The target is an aminoglycoside adenylyltransferase domain-containing protein from Streptomyces, possibly a single domain of it: MIAASDTAKLLGAIRESVREHSDGEGHLADNRVLNGCRSVAFCCTQQWVAKRRAGRDVAAVSVEFRPLIEAAMQSFERPRSAAEPLPADAVREFLGWVGDRVEKAIGAAGA

The starting design is a 65-residue minibinder: MLKAEGFTEEETEAFLRFLKRLAKELEKEGVEEETVKLILRFRFAWVLAGVPDEEADEVIKKILS

Backbone model:
Amino acid sequence: MIAASDTAKLLGAIRESVREHSDGEGHLADNRVLNGCRSVAFCCTQQWVAKRRAGRDVAAVSVEFRPLIEAAMQSFERPRSAAEPLPADAVREFLGWVGDRVEKAIGAAGA
Amino acid sequence: MLKAEGFTEEETEAFLRFLKRLAKELEKEGVEEETVKLILRFRFAWVLAGVPDEEADEVIKKILS
């Protein structure tokens, strides 16, 4: 169980990670998209759920990002050496959207 | 031995040192241990994608010991 003051610390850590990894480039792009999904799910449920579950949940409610998230899940099912490149601009746009939702969650928790 | 694809041994060790420093800072601020573990697990997930959650949890236990 997460105390309210500890929730603010965790949301702050999520915000920093989203900012640090928002470039969308590199062999970790699929992982970054899926952790973005986990971040959104955490904002809604206070649960840090598995990458595949988070990907399915966010893709189910986001038509705009569904193709990207589905591509990330397909890539993540492969060995890390076979991770599939993702369009960097699309990843940046998605993680920007994730960052906006995290900022809103921080404002609501600390307001 | 913890290894991440795309990371050198030196980079992995530097990341683990960062996690240890972060854990100490959070403990000084009075953050509960389960929350510290979760924050470290979150940070771990963004960086060390190829490490299963079970291995990450074992590494985090060692960091906190």
């Amino acid at each position: 169980m997460i105390a309210a003051s500890d929730t603010a610390k965790l949301l702050g850590a999520i915000r920093e990670s989203v900012r640090e990894h928002s470039d969308g480039e590199g062999h970790l792009a699929d992982n970054r998209v899926l952790n973005g999904c986990r971040s959104v799910a955490f904002c809604c449920t206070q649960q840090w759920v598995a990458k595949r579950r988070a990907g399915r949940d966010v893709a189910a409610v986001s038509v705009e990002f569904r193709p990207l998230i589905e591509a990330a899940m397909q890539s993540f099912e492969r060995p890390r050496s076979a991770a599939e490149p993702l369009p960097a601009d699309a990843v940046r746009e998605f993680l920007g959207w994730v960052g906006d939702r995290v900022e809103k969650a921080i404002g609501a928790a600390g307001a | 031995m913890l290894k991440a694809e795309g990371f050198t041994e030196e980079e992995t060790e530097a990341f683990l040192r960062f996690l240890k420093r972060l854990a100490k800072e959070l403990e000084k601020e009075g953050v509960e241990e389960e929350t510290v573990k979760l924050i470290l697990r979150f940070r771990f997930a963004w960086v060390l994608a190829g490490v299963p959650d079970e291995e990450a949890d074992e590494v985090i236990k060692k960091i906190l010991s």

The site is mostly helical, with nonpolar target residues such as L10, A13, I14, V18 and W48 among polar and charged ones, including D6, K9, E20, N35 and R38. The binder lays its second helix across this surface, making contact through T35, L38, I39, F42, A45 and W46. All structures and binding effects here are computed predictions, with nothing measured. Each variant is built on, and compared with, the best design so far, called the reference.

## Variant 1

What happens when the binder takes T12V and V47A? Predicted affinity rises, and this becomes the reference. Position 12 has no steady target contact either way. V47 grazes target H21 and L28, while the smaller alanine grazes only H21. Trimming it may ease the fit, but the contacts offer no clear explanation.

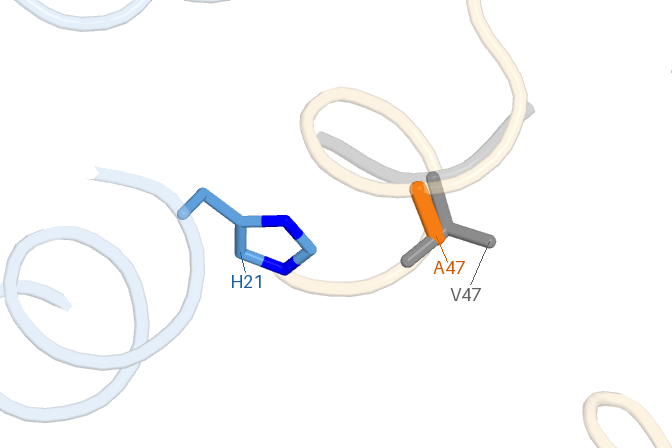
V47A beside target H21, with the old side chain gray, the new one orange and the target blue. In every panel, a dashed line is a polar contact in that particular model; only those that persist from model to model count as bonds in the text.

## Variant 2

Do F7I and R43K make a difference? Predicted affinity holds about level, so the reference stays. Isoleucine gives up the packing of F7 against target L28. Lysine keeps the salt bridge to target E16 but loses the one to E20, and preserving the positive charge may be why it is tolerated.

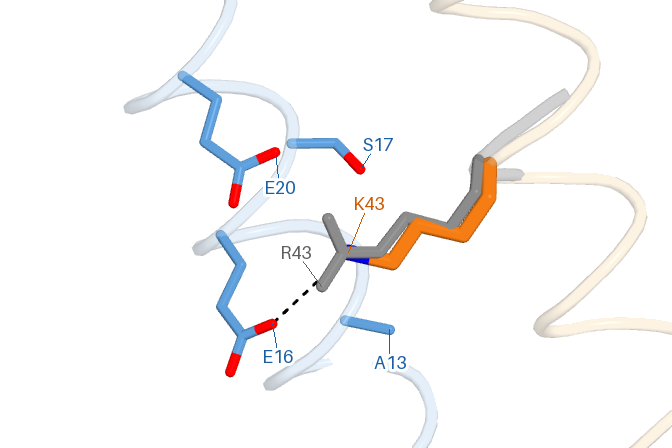
R43K near target E16, S17 and E20.

## Variant 3

How does the design take R43E with A45R? Predicted affinity falls sharply, and the binder cannot be placed reliably. Glutamate would face target E16 and E20, turning salt bridges into likely repulsion. Arginine at 45 may also crowd a spot where the binder's backbone hydrogen-bonds to target N31 and N35. Either could be responsible.

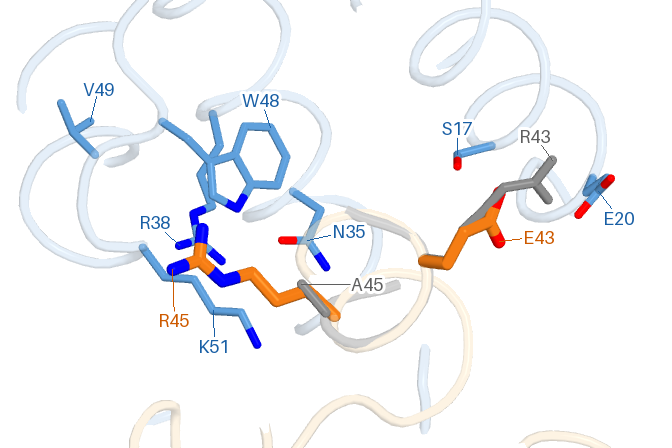
R43E and A45R laid onto the earlier pose, near target E20, N35 and R38.

## Variant 4

What about I39F, A45G and W46Y together? Predicted affinity falls. F39 loses target K9, and G45 keeps its backbone bonds, though glycine generally weakens a helix. Y46 adds hydrogen bonds to target S39 and the N35 backbone but loses tryptophan's contact with R32 and G36. Binder L38 also leaves target W48, so lost packing may outweigh the new bonds.

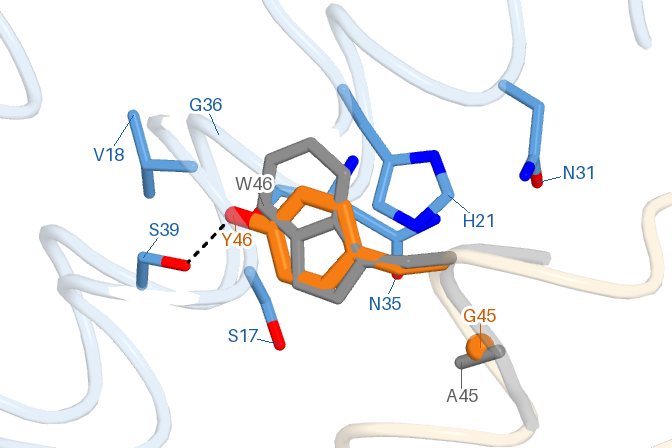
W46Y and A45G among target H21, N31, N35 and S39.

## Variant 5

Where do the longer side chains of T35K and A45M lead? To a fall in predicted affinity. Lysine still touches target D6 but lacks threonine's hydrogen bond to it and its contact with L10. M45 keeps the backbone bond to target N35 and loses that to N31, while binder E5 loses a bond to target S81. The added bulk may shift the helix.

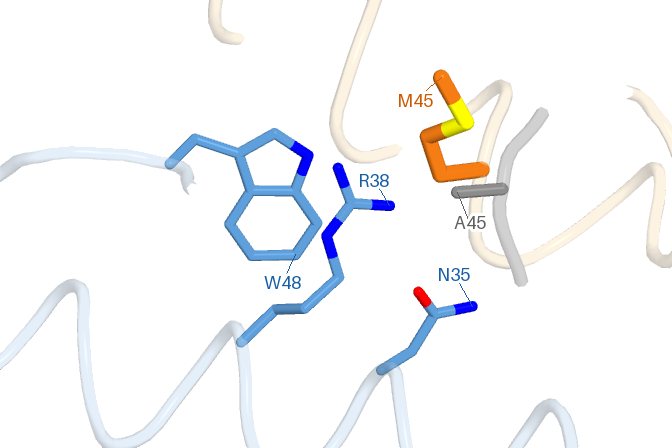
A45M beside target N35, R38 and W48.

## Variant 6

What comes of pairing F42Y with R43F? Predicted affinity falls steeply, leaving no dependable binding mode. In the reference, binder F42 nestles against target L10, I14, F42 and W48, a greasy patch that probably disfavors a hydroxyl. Phenylalanine at 43, meanwhile, cannot replace arginine's salt bridges to target E16 and E20.

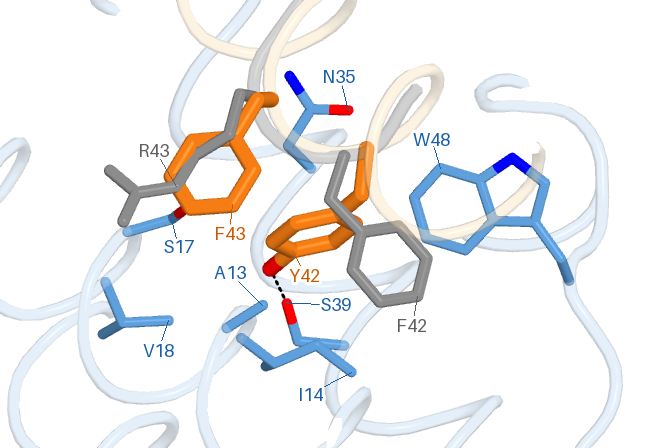
F42Y and R43F with target I14, S17, S39 and W48.

## Variant 7

And if F42Y comes with R41S? Again predicted affinity falls a long way, and the binder's placement is uncertain. R41 only brushes target W48, which casts suspicion on the tyrosine, although the serine may contribute by making the helix less stable.

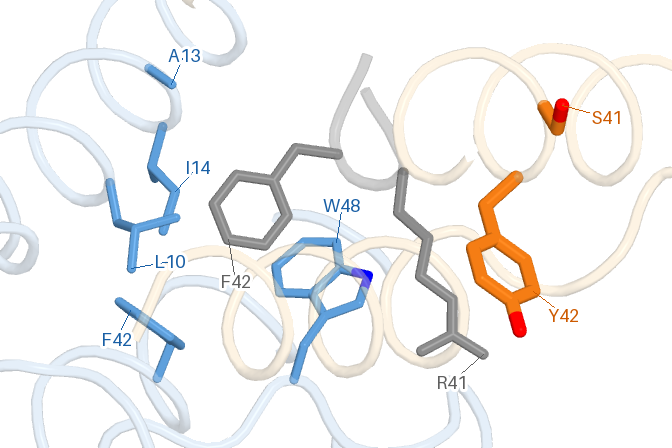
F42Y and R41S laid onto the earlier pose, near target L10, I14 and W48.

## Variant 8

How does F42Y fare alongside G6A and V31I? Predicted affinity falls. The loop positions keep their contacts, with target H27 and K9 respectively. Tyrosine hydrogen-bonds to target S39 and trades target L10 and F42 for A13 and S17, suggesting that satisfying the hydroxyl draws the ring off part of the nonpolar patch.

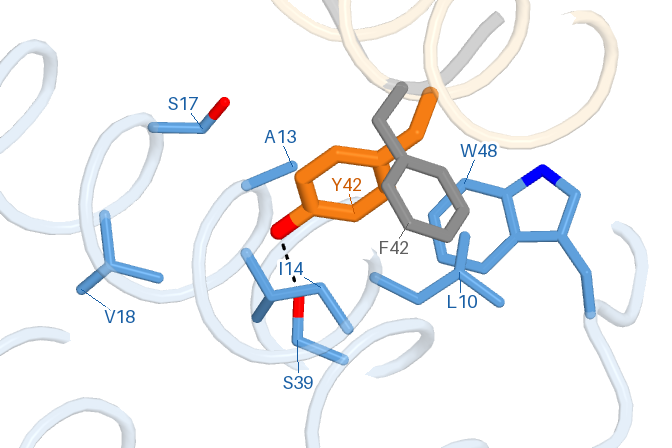
F42Y among target L10, A13, S17, S39 and W48.

## Variant 9

What do L38F and A47V do? Predicted affinity falls, even though phenylalanine keeps leucine's contacts with target L10 and W48 and adds target I2 and F42. More contact need not mean a better fit. But V47, again grazing target L28, undoes part of the first variant, so the ring cannot be blamed alone.

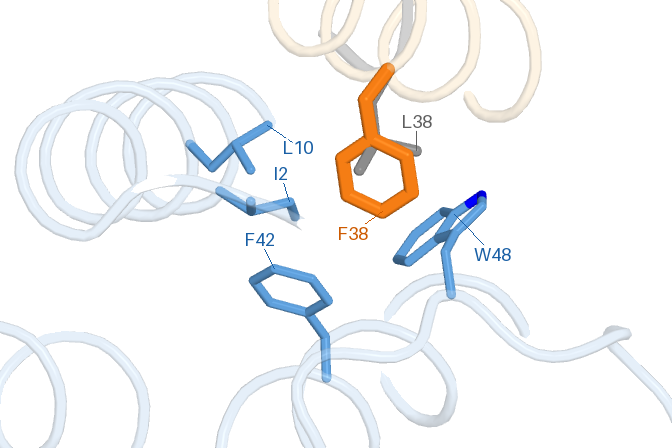
L38F against target I2, L10, F42 and W48.

## Variant 10

Does shrinking two side chains, through V31A and I39V, matter? Predicted affinity is about unchanged, and the reference stands. A31 still meets target K9, while V39 keeps A13 but loses K9 and L10. Binder E29 loses its salt bridge to K9, and binder E32 gains a backbone bond to target D6, which may partly compensate.

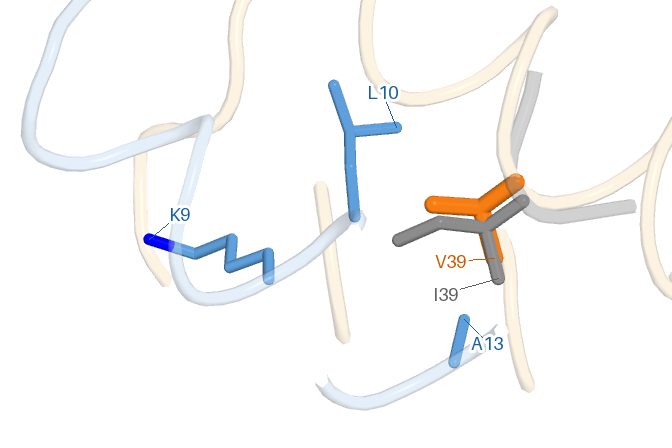
I39V beside target K9, L10 and A13.

## Variant 11

What follows from the loop mutations E5D and E32N? Predicted affinity hardly moves, and neither is kept. The shorter D5 bonds to the backbone of target R80 instead of S81. N32 replaces a like-charge encounter with target D6 by a hydrogen bond. The effects may be small, or may cancel.

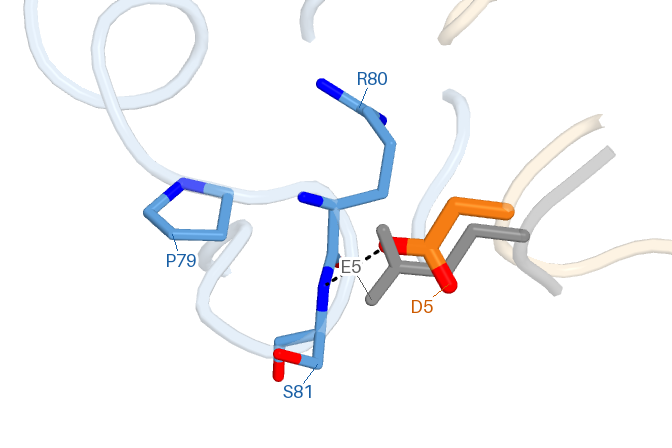
E5D near target P79, R80 and S81.

## Variant 12

How do two serines, E34S and A45S, affect the design? Predicted affinity rises, and both enter the reference. Position 34 has no steady target contact. S45 keeps the backbone bonds to target N31 and N35 and adds side-chain hydrogen bonds to N35 and R38, while binder E5 gains one to the target R80 backbone. A small hydroxyl plausibly suits this close, polar spot, though it is not tested alone.

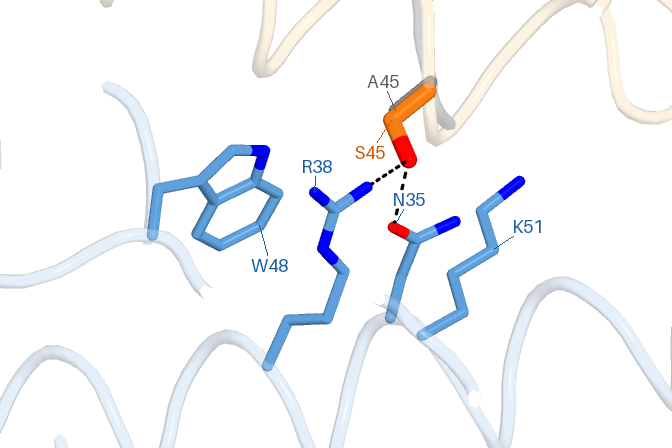
A45S with target N35, R38, W48 and K51.

## Variant 13

What is the effect of A47R with A49G? Predicted affinity falls, despite a new salt bridge from R47 to target E20 and a backbone bond from G49 to target K51. Glycine gives up alanine's packing against target N31 and R80, and binder E5 loses a bond to target S81. Those losses, or the bulk at 47, may outweigh the gains.

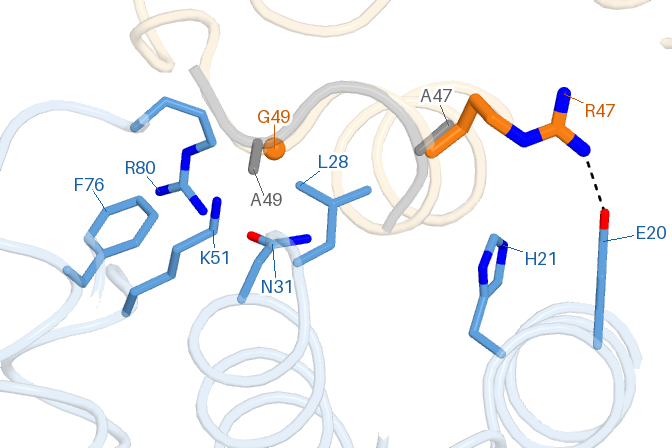
A47R and A49G near target E20, N31, K51 and R80.

## Variant 14

How does the interface respond to S45L and W46T? Predicted affinity falls heavily, and no trustworthy complex emerges. Leucine is bulkier than serine and cannot make its side-chain bonds to target N35 and R38. Threonine is probably too small to cover target S17, V18, H21, R32 and N35 as tryptophan does.

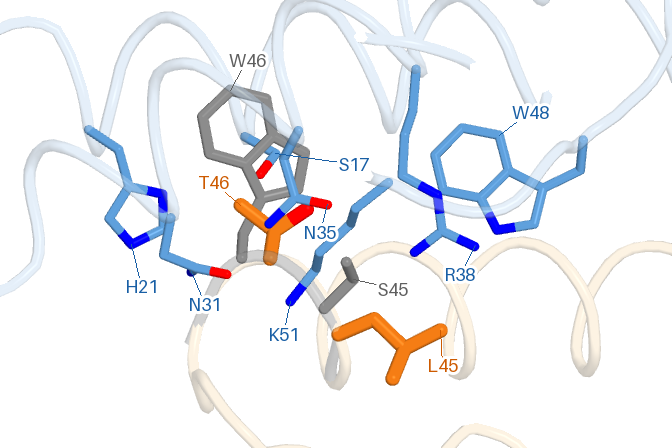
S45L and W46T with target S17, H21, N35 and R38.

## Variant 15

What do M1N, E32Q and R41M bring? A rise in predicted affinity, making this the reference. Position 1 makes no steady contact, and 41 merely brushes target W48 before and after. Glutamine removes a negative charge beside target D6, a plausible but unisolated cause, since the variant carrying E32N shows no gain. The rise comes although binder S45 loses its side-chain bonds to target N35 and R38.

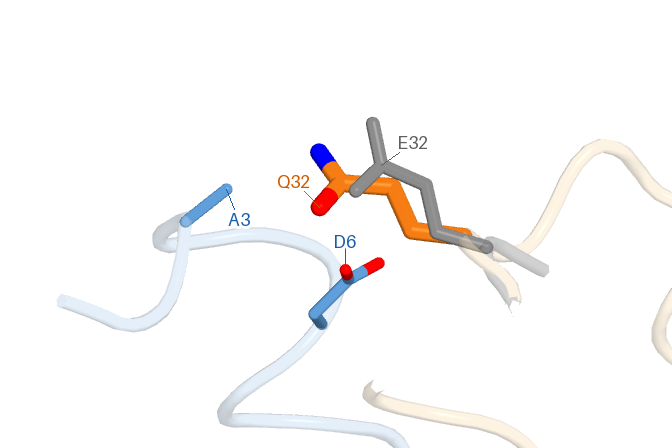
E32Q beside target A3 and D6.

## Variant 16

What if Q32E and S45A restore two starting residues? Predicted affinity falls sharply, with no reliable placement of the binder. Glutamate would bring back the repulsion with target D6, and alanine removes the hydroxyl near target N35. Yet earlier designs dock with both residues, so the contacts do not account for the size of the fall.

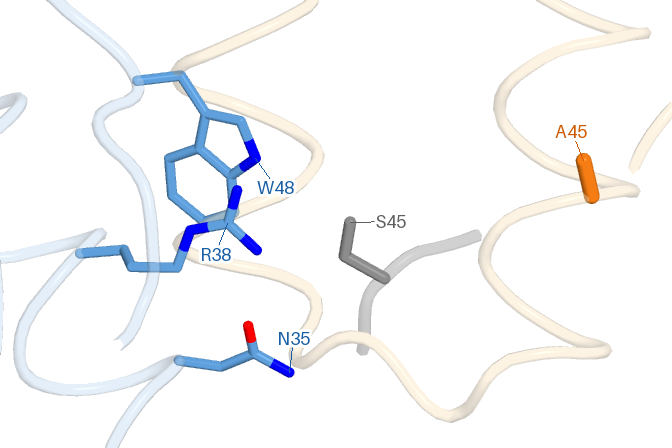
S45A laid onto the earlier pose, near target N35, R38 and W48.

## Variant 17

How much do T8S and R43I change things? Predicted affinity falls greatly. Position 8 has no steady contact in either form. R43 hydrogen-bonds to target S17 and forms a salt bridge with E20, whereas isoleucine only skims S17. That loss is the likelier cause, and binder S45 regaining its bonds to target N35 and R38 does not offset it.

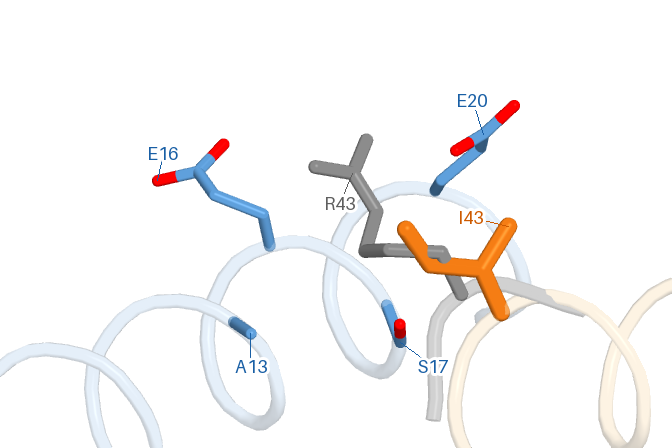
R43I facing target A13, E16, S17 and E20.

## Variant 18

What results from F42H with D53N? Predicted affinity falls. Histidine hydrogen-bonds to target S17 and the A13 backbone but loses target F42, much as tyrosine does. N53 gives up a salt bridge to target R38, although binder S45 gains a bond there. Binder T35 and W46 also lose target L10 and G36 respectively. Poorer packing and the missing charge may both count.

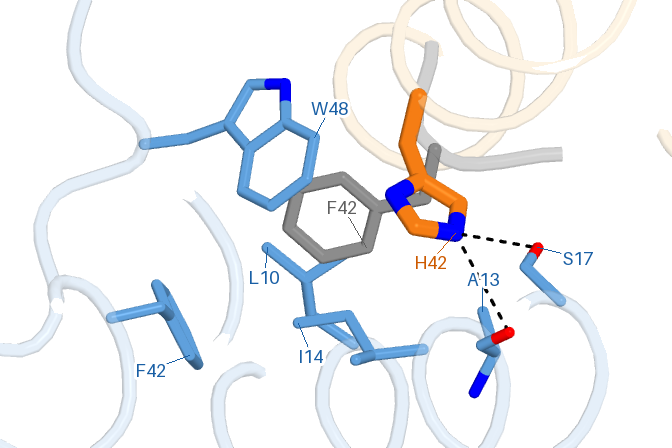
F42H among target L10, A13, S17, F42 and W48.

## What the target asks of a binder

The best design overall is variant 15, which carries M1N, T12V, E32Q, E34S, R41M, A45S and V47A. Its predicted affinity is far above that of the start, and its interface is modelled with confidence.

Its sequence is: NLKAEGFTEEEVEAFLRFLKRLAKELEKEGVQESTVKLILMFRFSWALAGVPDEEADEVIKKILS

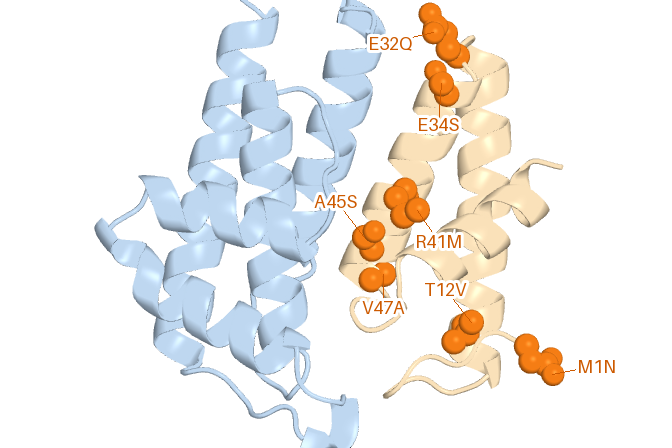
The final complex, with the target pale blue, the binder pale orange and side chains that differ from the start as orange spheres.

The predictions favor a helix centered on binder F42, R43 and W46, though each preference is inferred from mutations made in groups. Position 42 suits a nonpolar ring against target L10, I14, F42 and W48. Position 43 suits a positive charge near target E16 and E20, with lysine tolerated. Position 46 suits tryptophan, whose broad ring contacts target V18, H21, R32, N35 and L95 and hydrogen-bonds to S39.

Around this core, the favored binder has small residues at 45 and 47, serine and alanine respectively, and a neutral one at 32 beside target D6. Binder T35, L38 and I39 cover target L10, with valine tolerated at 39, while E29 and D53 pair with target K9 and R38.

The predictions disfavor polar rings at binder position 42, acidic or nonpolar residues at 43, bulk at 45 or 47, and smaller side chains at 46. An added hydrogen bond or salt bridge seldom appears to help when existing packing is lost with it.